Designing a nanobody against a YokE-like PH domain

The target is a YokE-like PH domain-containing protein from Phycisphaera mikurensis: MGGQPPEGEEILAGFDEAFPLLCFTATRMLLGRRRGLFFPSCDVTSVHYREVAGFETLERGGVGRLPLLVVRDTGGVEHDVMPGGRAHLHAAAACLTLGVESTT

The starting nanobody, numbered sequentially along its chain like the target, is: QVQLQESGGGLVQAGGSLRLSCTYSGQTSSILYLGWFRQAPGKERETVATINHYVGSTQYADAVKGRFTISRDNAKDTVYLEMNSLKPEDTAVYYCASSSSYGPRPEYTNWGQGTQVTVSS

The predicted pose of the binder on its target:
């Protein structure tokens, strides 16, 4: 996890095996990408739950292929996340579903 | 892919009850919704009931509210449709389906072969 969440917002779930790094808060999904070897920095992308237009879960076959969570936002951007193995896909999908369902 | 198999259809008199079962297998980690759909002769297929795989929230067609109940058993990889107070207009082929997409109108891309329900008066 790079960057701090906004004021008053706690990370409720984190996925340290995910690529990009994946966190969920009460209001949004956060994606972090590392950018350096010696002085690592992290670019953080934020998708608020009410900005989620939809998402898909994909179990992929083949050696070295991990399950995929594809999140589309209302701005038309597609965010591809590999949460980890099958159990991590289940957990990430559950977190995202709960977050989106909690907004109206 | 997700494979789905329905069972439990049959002939029942009006006012009677029936329970449909649907077992699912394959790429089940991708399931976000499960649902029951039906198609009467000469009519388009319609949604009967859906269940969100993770939250467990349900939706029902107006015509079946209060009479039908969708549920699932995670240990058996099975979704059910309990149908009570059956009417002749409930006569249809009932299909089980799954969706790996989330949104206001999820796309159901995996379908069972269907099971016939016939309600006689």
């Amino acid at each position: 996890m790079g960057g701090q969440p906004p004021e008053g917002e706690e990370i409720l779930a984190g996925f340290d095996e995910a690529f990009p790094l994946l966190c969920f808060t009460a209001t949004r999904m956060l994606l972090g990408r590392r950018r350096g070897l010696f002085f690592p920095s992290c670019d953080v992308t934020s998708v608020h739950y009410r900005e989620v237009a939809g998402f898909e879960t994909l179990e992929r076959g083949g050696v070295g292929r991990l399950p995929l969570l594809v999140v589309r936002d209302t701005g038309g951007v597609e965010h591809d996340v590999m949460p980890g193995g099958r159990a991590h896909l289940h957990a990430a999908a559950a977190c995202l579903t709960l977050g989106v369902e909690s907004t109206t | 892919q997700v494979q789905l198999q329905e069972s439990g259809g049959g002939l029942v008199q009006a006012g009677g009850s029936l329970r449909l079962s649907c077992t699912y297998s394959g790429q089940t980690s991708s399931i976000l919704y499960l649902g029951w759909f039906r198609q009467a002769p000469g009519k388009e297929r319609e949604t009967v009931a859906t269940i969100n795989h993770y939250v467990g929230s349900t939706q029902y067609a107006d015509a079946v509210k209060g009479r039908f109940t969708i549920s699932r058993d995670n240990a058996k990889d099975t979704v059910y449709l309990e149908m009570n107070s059956l009417k002749p207009e409930d006569t249809a082929v009932y299909y089980c389906a799954s969706s790996s997409s989330y949104g206001p109108r999820p796309e159901y891309t995996n379908w069972g072969q269907g099971t016939q329900v016939t309600v006689s008066s």

All structures and binding effects here come from computation, not from measurement.

1. Problem: What does S to N at position 100, in the binder's CDR3, do? Solution: It is predicted to stabilize the complex. Like serine, N100 pairs its backbone with that of T57, in a target strand. It also rests against T57 and adds a hydrogen bond to its backbone, which probably outweighs binder S101 slipping off the target's E56. This mutant becomes the baseline, the best design so far, on which the next is built.

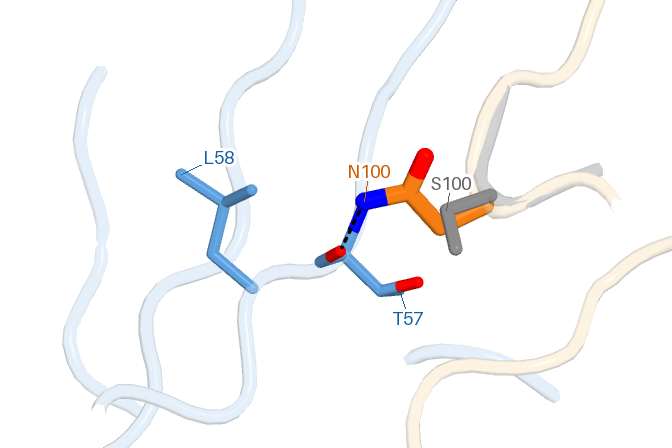
S to N at position 100 beside target T57 and L58, with the old side chain gray, the new one orange and the target blue. The close-ups each come from a single predicted structure, whose polar contacts are dashed; the text counts only contacts that most of the models share.

2. Problem: What if CDR3 takes S to F at position 101 and G to A at position 103? Solution: The pair is predicted to destabilize the complex greatly, leaving no reliable placement for the binder. In the baseline, S101 hydrogen-bonds to the target's E56 and G103 only grazes its A53. Phenylalanine cannot make that bond and alanine restricts the backbone, so either could be responsible.

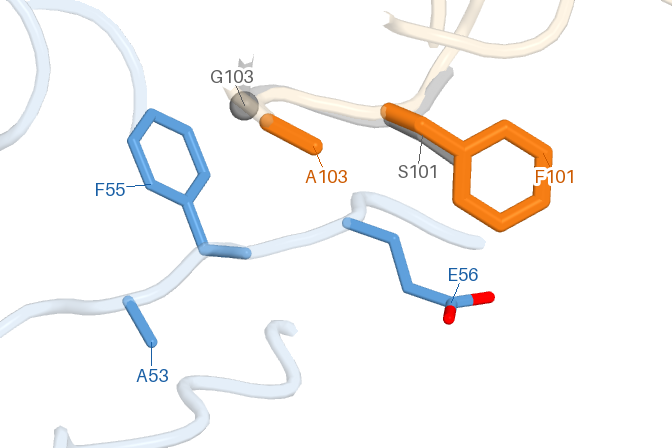
S to F at position 101 and G to A at position 103, near target A53, F55 and E56.

3. Problem: How does L to I at position 32, in CDR1, fare with N to S at position 100? Solution: A large destabilization is predicted, with no dependable binding arrangement. Binder L32 lies against the target's F55 and T57, where isoleucine, branching nearer the backbone, may fit poorly. The other substitution merely restores the starting serine, giving up the added grip on T57, so suspicion falls mainly on I32.

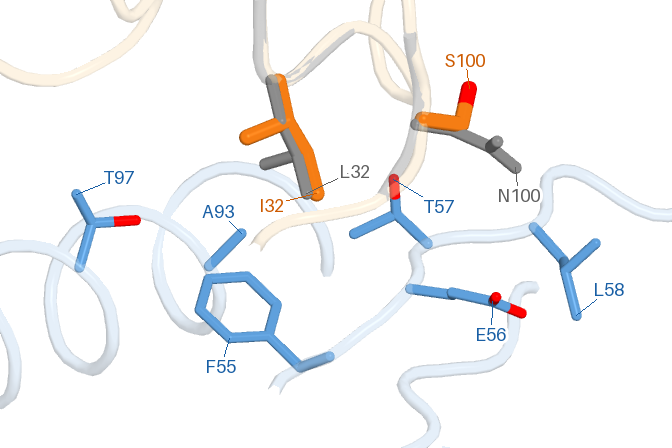
L to I at position 32 and N to S at position 100, near target F55, E56 and T57.

4. Problem: What follows from S to G at position 101 plus T to D at position 109, both in CDR3? Solution: This mutant is predicted to destabilize the complex severely, and its position on the target is uncertain. Glycine removes the hydroxyl that bonds to the target's E56 and may loosen the loop. Binder T109 has no lasting target contact, but an indirect effect of the new charge remains possible.

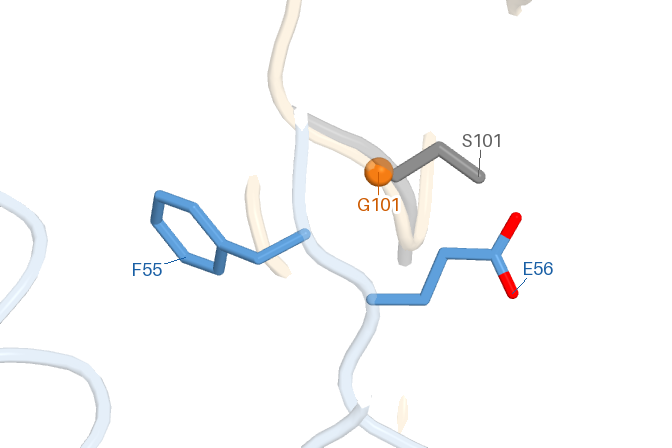
S to G at position 101, near target F55 and E56.

5. Problem: What about P to W at position 104, in CDR3? Solution: The substitution is predicted to destabilize the complex sharply, and no trustworthy pose emerges. Binder P104 only brushes the target's A53, so lost contact explains little. Perhaps the loop, as it stands, cannot accommodate a bulky ring in place of rigid proline.

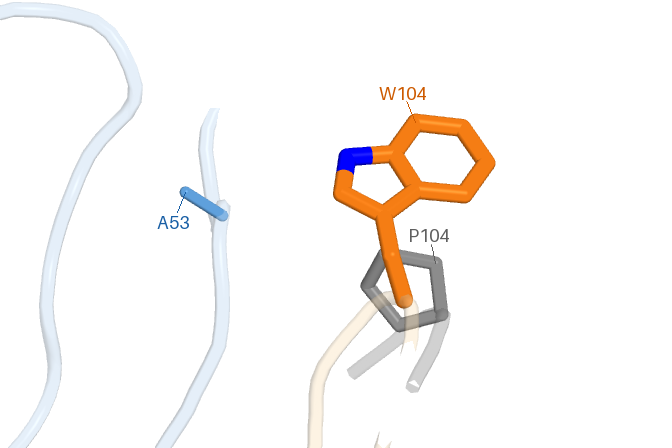
P to W at position 104, laid onto the earlier design's pose beside target A53.

6. Problem: What happens with S to N at position 101? Solution: Predicted stability is essentially unchanged, so the baseline stays. Serine's hydrogen bond to the target's E56 gives way to asparagine resting against the same residue. That particular bond seems dispensable when another small polar side chain keeps the contact.

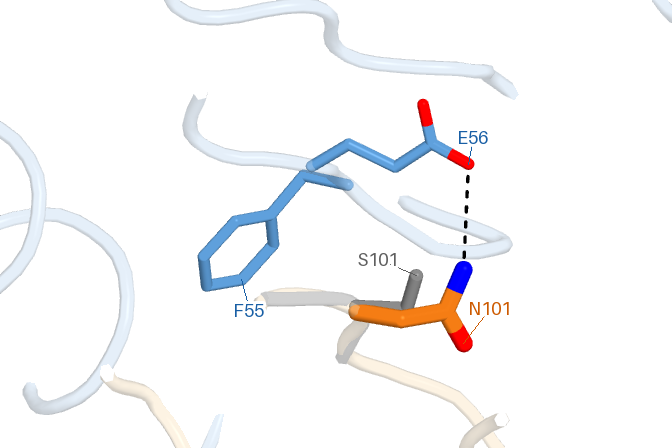
S to N at position 101, near target F55 and E56.

7. Problem: How do S to Y at position 30, in CDR1, and Y to E at position 102, in CDR3, perform? Solution: Together they are predicted to destabilize the complex heavily, and the binder cannot be placed with confidence. Binder S30 touches the target's T57 and hydrogen-bonds to it through the backbone. Binder Y102 pairs backbones with target F55, lies against F55, V100 and E101, and hydrogen-bonds to E101. Glutamate would put a negative charge by this greasy patch and its acidic neighbor, though the bulk of Y30 may also hurt.

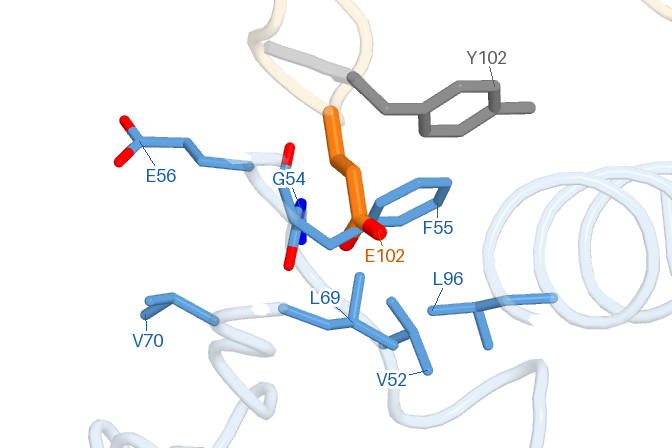
Y to E at position 102, laid onto the earlier design's pose near target G54, F55 and E56.

8. Problem: And S to N at position 29, in CDR1, with Y to M at position 102? Solution: The prediction is a much less stable complex, with no clear pose. Binder S29 sits against the target's E59. Methionine keeps position 102 hydrophobic but lacks the ring that meets target F55 and the hydroxyl suited to E101. Greasiness alone may be insufficient, although N29 could share the blame.

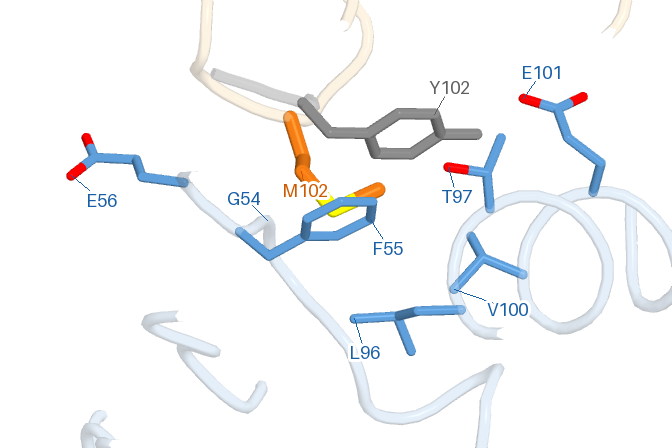
Y to M at position 102, laid onto the earlier design's pose near target F55, V100 and E101.

9. Problem: What comes of N to D at position 52, in CDR2, and P to Y at position 104? Solution: They are predicted to destabilize the complex greatly, leaving its geometry unresolved. Binder N52 skims T97 and E101 on the target's helix, where aspartate could be repelled by E101. Tyrosine at 104 may meet the same difficulty as tryptophan in mutant 5.

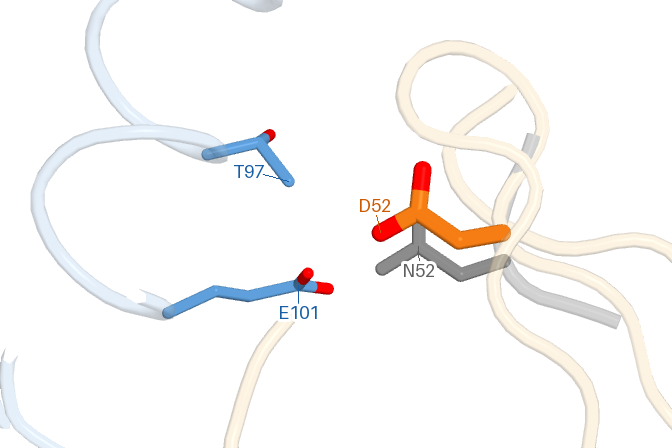
N to D at position 52, near target T97 and E101.

10. Problem: What is the effect of L to W at position 32? Solution: A steep loss of stability is predicted, and no convincing pose remains. Tryptophan is probably too large for the space leucine fills against the target's F55 and T57. Along with mutant 3, this suggests a site that is particular about shape.

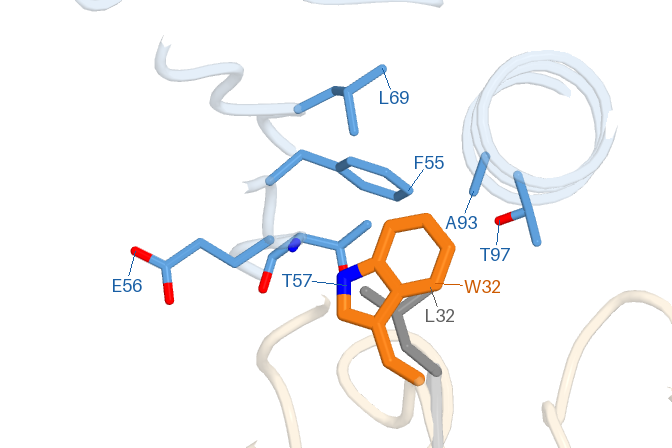
L to W at position 32, near target F55, T57 and A93.

11. Problem: What if CDR1 takes S to D at position 29 and S to T at position 30? Solution: This pair is predicted to destabilize the complex badly, with no reliable docking. Aspartate brings a negative charge to where binder S29 meets the target's acidic E59. Threonine adds a branch where S30 meets target T57. Repulsion is plausible, but the two effects cannot be separated.

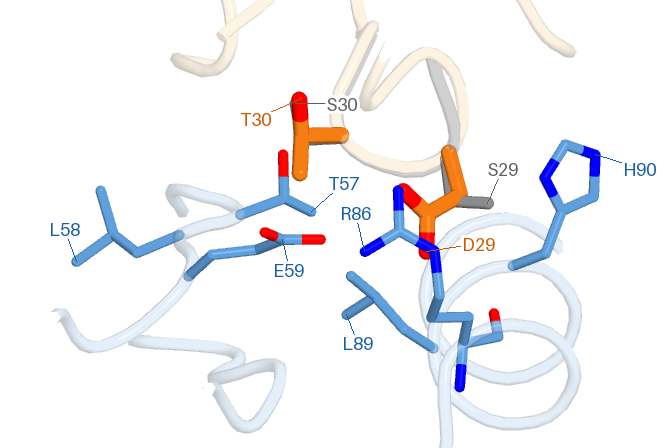
S to D at position 29 and S to T at position 30, near target T57, E59 and R86.

12. Problem: How does S to A at position 101 fare with Y to L at position 102? Solution: The complex is predicted to be far less stable, and its arrangement is in doubt. Alanine cannot hydrogen-bond to the target's E56 as serine does, while leucine offers neither a ring for its F55 nor a hydroxyl for its E101. Every mutant replacing binder Y102 has fared poorly, though always with a second substitution.

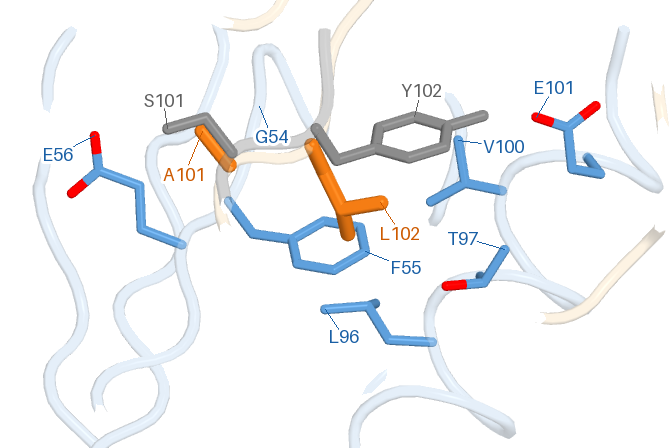
S to A at position 101 and Y to L at position 102, laid onto the earlier design's pose near target F55, E56 and E101.

13. Problem: What does CDR3 make of S to T at position 99 with P to W at position 104? Solution: The combination is predicted to stabilize the complex, and it becomes the baseline. Where proline hardly reached the target's A53, W104 pairs backbones with it and spreads across A53, G54, F55, E56 and R72. Binder Y33 and N52 gain hydrogen bonds to target E101 and T97 respectively, while binder Q27 and Y54 lose theirs to E59 and H90. Mutant 5 differs only at position 99, so T99 makes the difference despite having no steady target contact. It may shape the loop so that tryptophan fits.

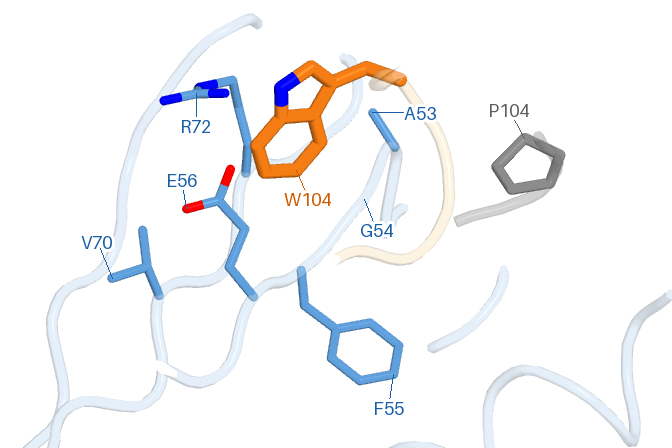
P to W at position 104, with the old binder laid onto the new pose near target A53, G54, F55, E56 and R72.

14. Problem: What about Y to L at position 54, in CDR2, and P to A at position 106, in CDR3? Solution: Predicted stability stays about level, and neither substitution is kept. Binder L54 covers the same helix residues of the target as tyrosine: H90, A93 and A94. Position 106 makes no steady contact either way, and binder N52 loses touch with target T97. A ring appears unnecessary at 54.

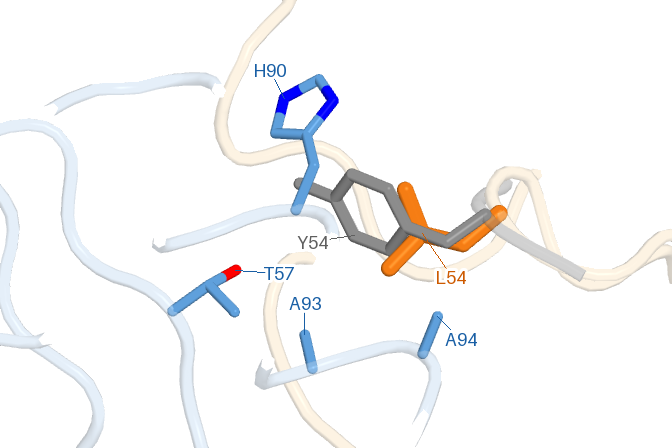
Y to L at position 54, near target H90, A93 and A94.

15. Problem: What does N to L at position 52 do? Solution: It is predicted to destabilize the complex strongly, leaving no credible pose. Binder N52 now nestles against the target's T97 and hydrogen-bonds to it. Leucine is similar in size but nonpolar, so a polar group probably matters here, even if that bond can lapse, as in mutant 14.

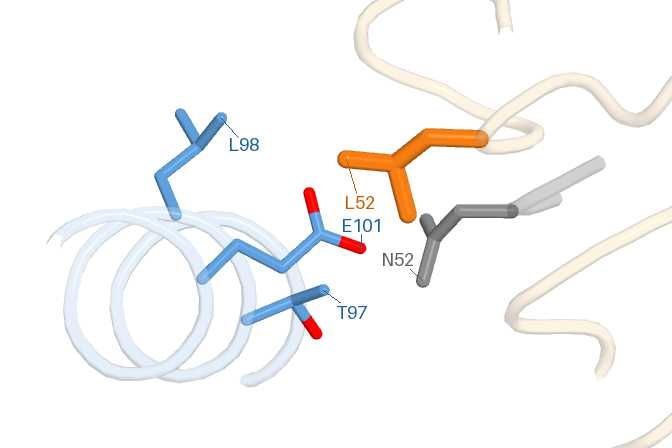
N to L at position 52, near target T97, L98 and E101.

16. Problem: How about Y to E at position 54? Solution: A large destabilization is predicted. Binder E54 gains a hydrogen bond to the target's H90 and still touches A94, but it leaves A93, and binder N52 no longer sits snugly on target T97. The new bond seems poor payment for putting a charge on an alanine-rich surface that accepts tyrosine or leucine.

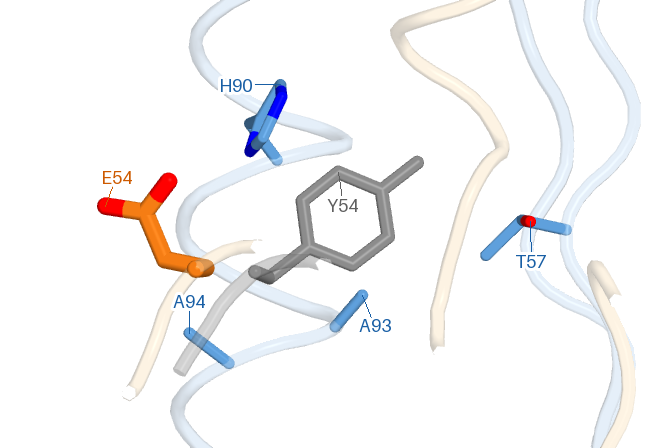
Y to E at position 54, near target H90, A93 and A94.

17. Problem: What results from S to M at position 30 with Y to L at position 54? Solution: This mutant is predicted to stabilize the complex greatly and becomes the baseline. In the outgoing baseline, S30 hydrogen-bonds to the backbone of the target's E59. M30 instead bonds through its backbone to target T57 and lies along T57, L58, E59 and L89, bridging strand and helix. Binder L54 keeps tyrosine's contacts, N100 gains a backbone hydrogen bond to target T57, and S29 leaves target E59. Given mutant 14, methionine's flexible, greasy chain is the likelier source of the gain, though it is never tested alone.

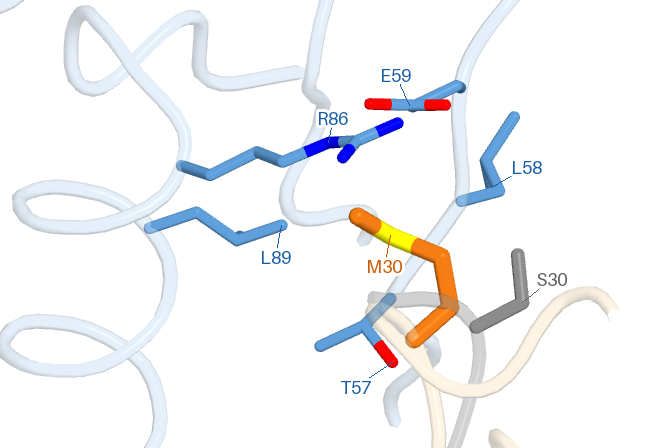
S to M at position 30, near target T57, L58, E59 and L89.

18. Problem: What happens with S to F at position 29 and W to Q at position 104? Solution: The pair is predicted to destabilize the complex severely. Binder F29 touches the target's E59, R86 and L89 but loses serine's backbone hydrogen bond to H90, and it may crowd binder M30 off L89. Q104 finds no lasting contact where tryptophan covered target A53 and R72. Binder S101 also leaves target E56, and V55 newly touching target T97 does not compensate. Either substitution could drive the loss.

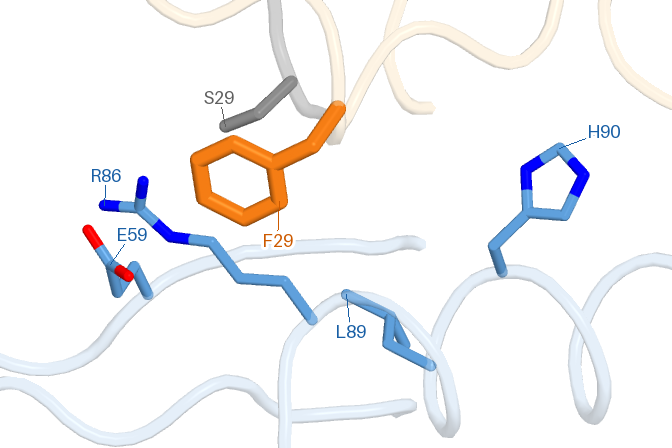
S to F at position 29, near target E59, R86, L89 and H90.

The best design overall is mutant 17, confidently modelled and predicted to form a far more stable complex than the start. It carries M30, L54, T99, N100 and W104: QVQLQESGGGLVQAGGSLRLSCTYSGQTSMILYLGWFRQAPGKERETVATINHLVGSTQYADAVKGRFTISRDNAKDTVYLEMNSLKPEDTAVYYCASTNSYGWRPEYTNWGQGTQVTVSS

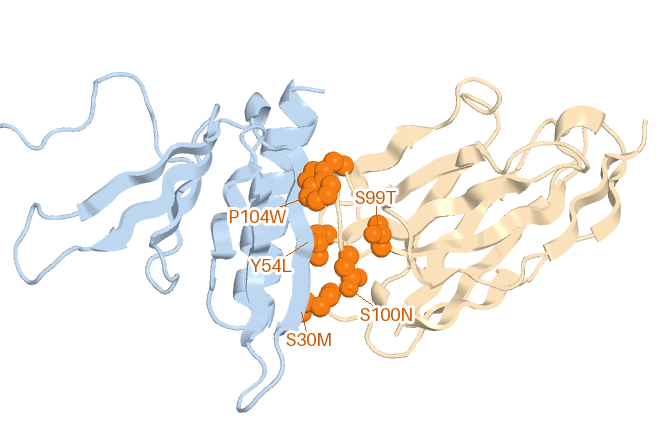
The whole final complex, with the target pale blue, the binder pale orange and the side chains that differ from the start as orange spheres.

The predictions favor a binder that grips both the target's strand from A53 to E59 and its helix from R86 to E101. In CDR3, N100 and Y102 pair backbones with target T57 and F55, and the tyrosine also covers F55 and V100. A small polar residue at 101 suits target E56, which forms a salt bridge with binder R105. Tryptophan at 104 covers target A53 and R72, but is favored only with T99.

In CDR1 and CDR2, the predictions favor serine at 29, methionine at 30 reaching target L58 and L89, and leucine at 32 against target F55. They favor neutral, polar N52 beside target T97, and leucine or tyrosine at 54 over target H90, A93 and A94. Binder Y33 and S57 supply hydrogen bonds to target E101.

They argue against tryptophan at 32, leucine at 52, glutamate at 54, and a large ring at 104 without T99. Less certainly, because these substitutions came in pairs, they also argue against isoleucine at 32, replacing Y102, and placing acidic side chains near the target's E59 or E101.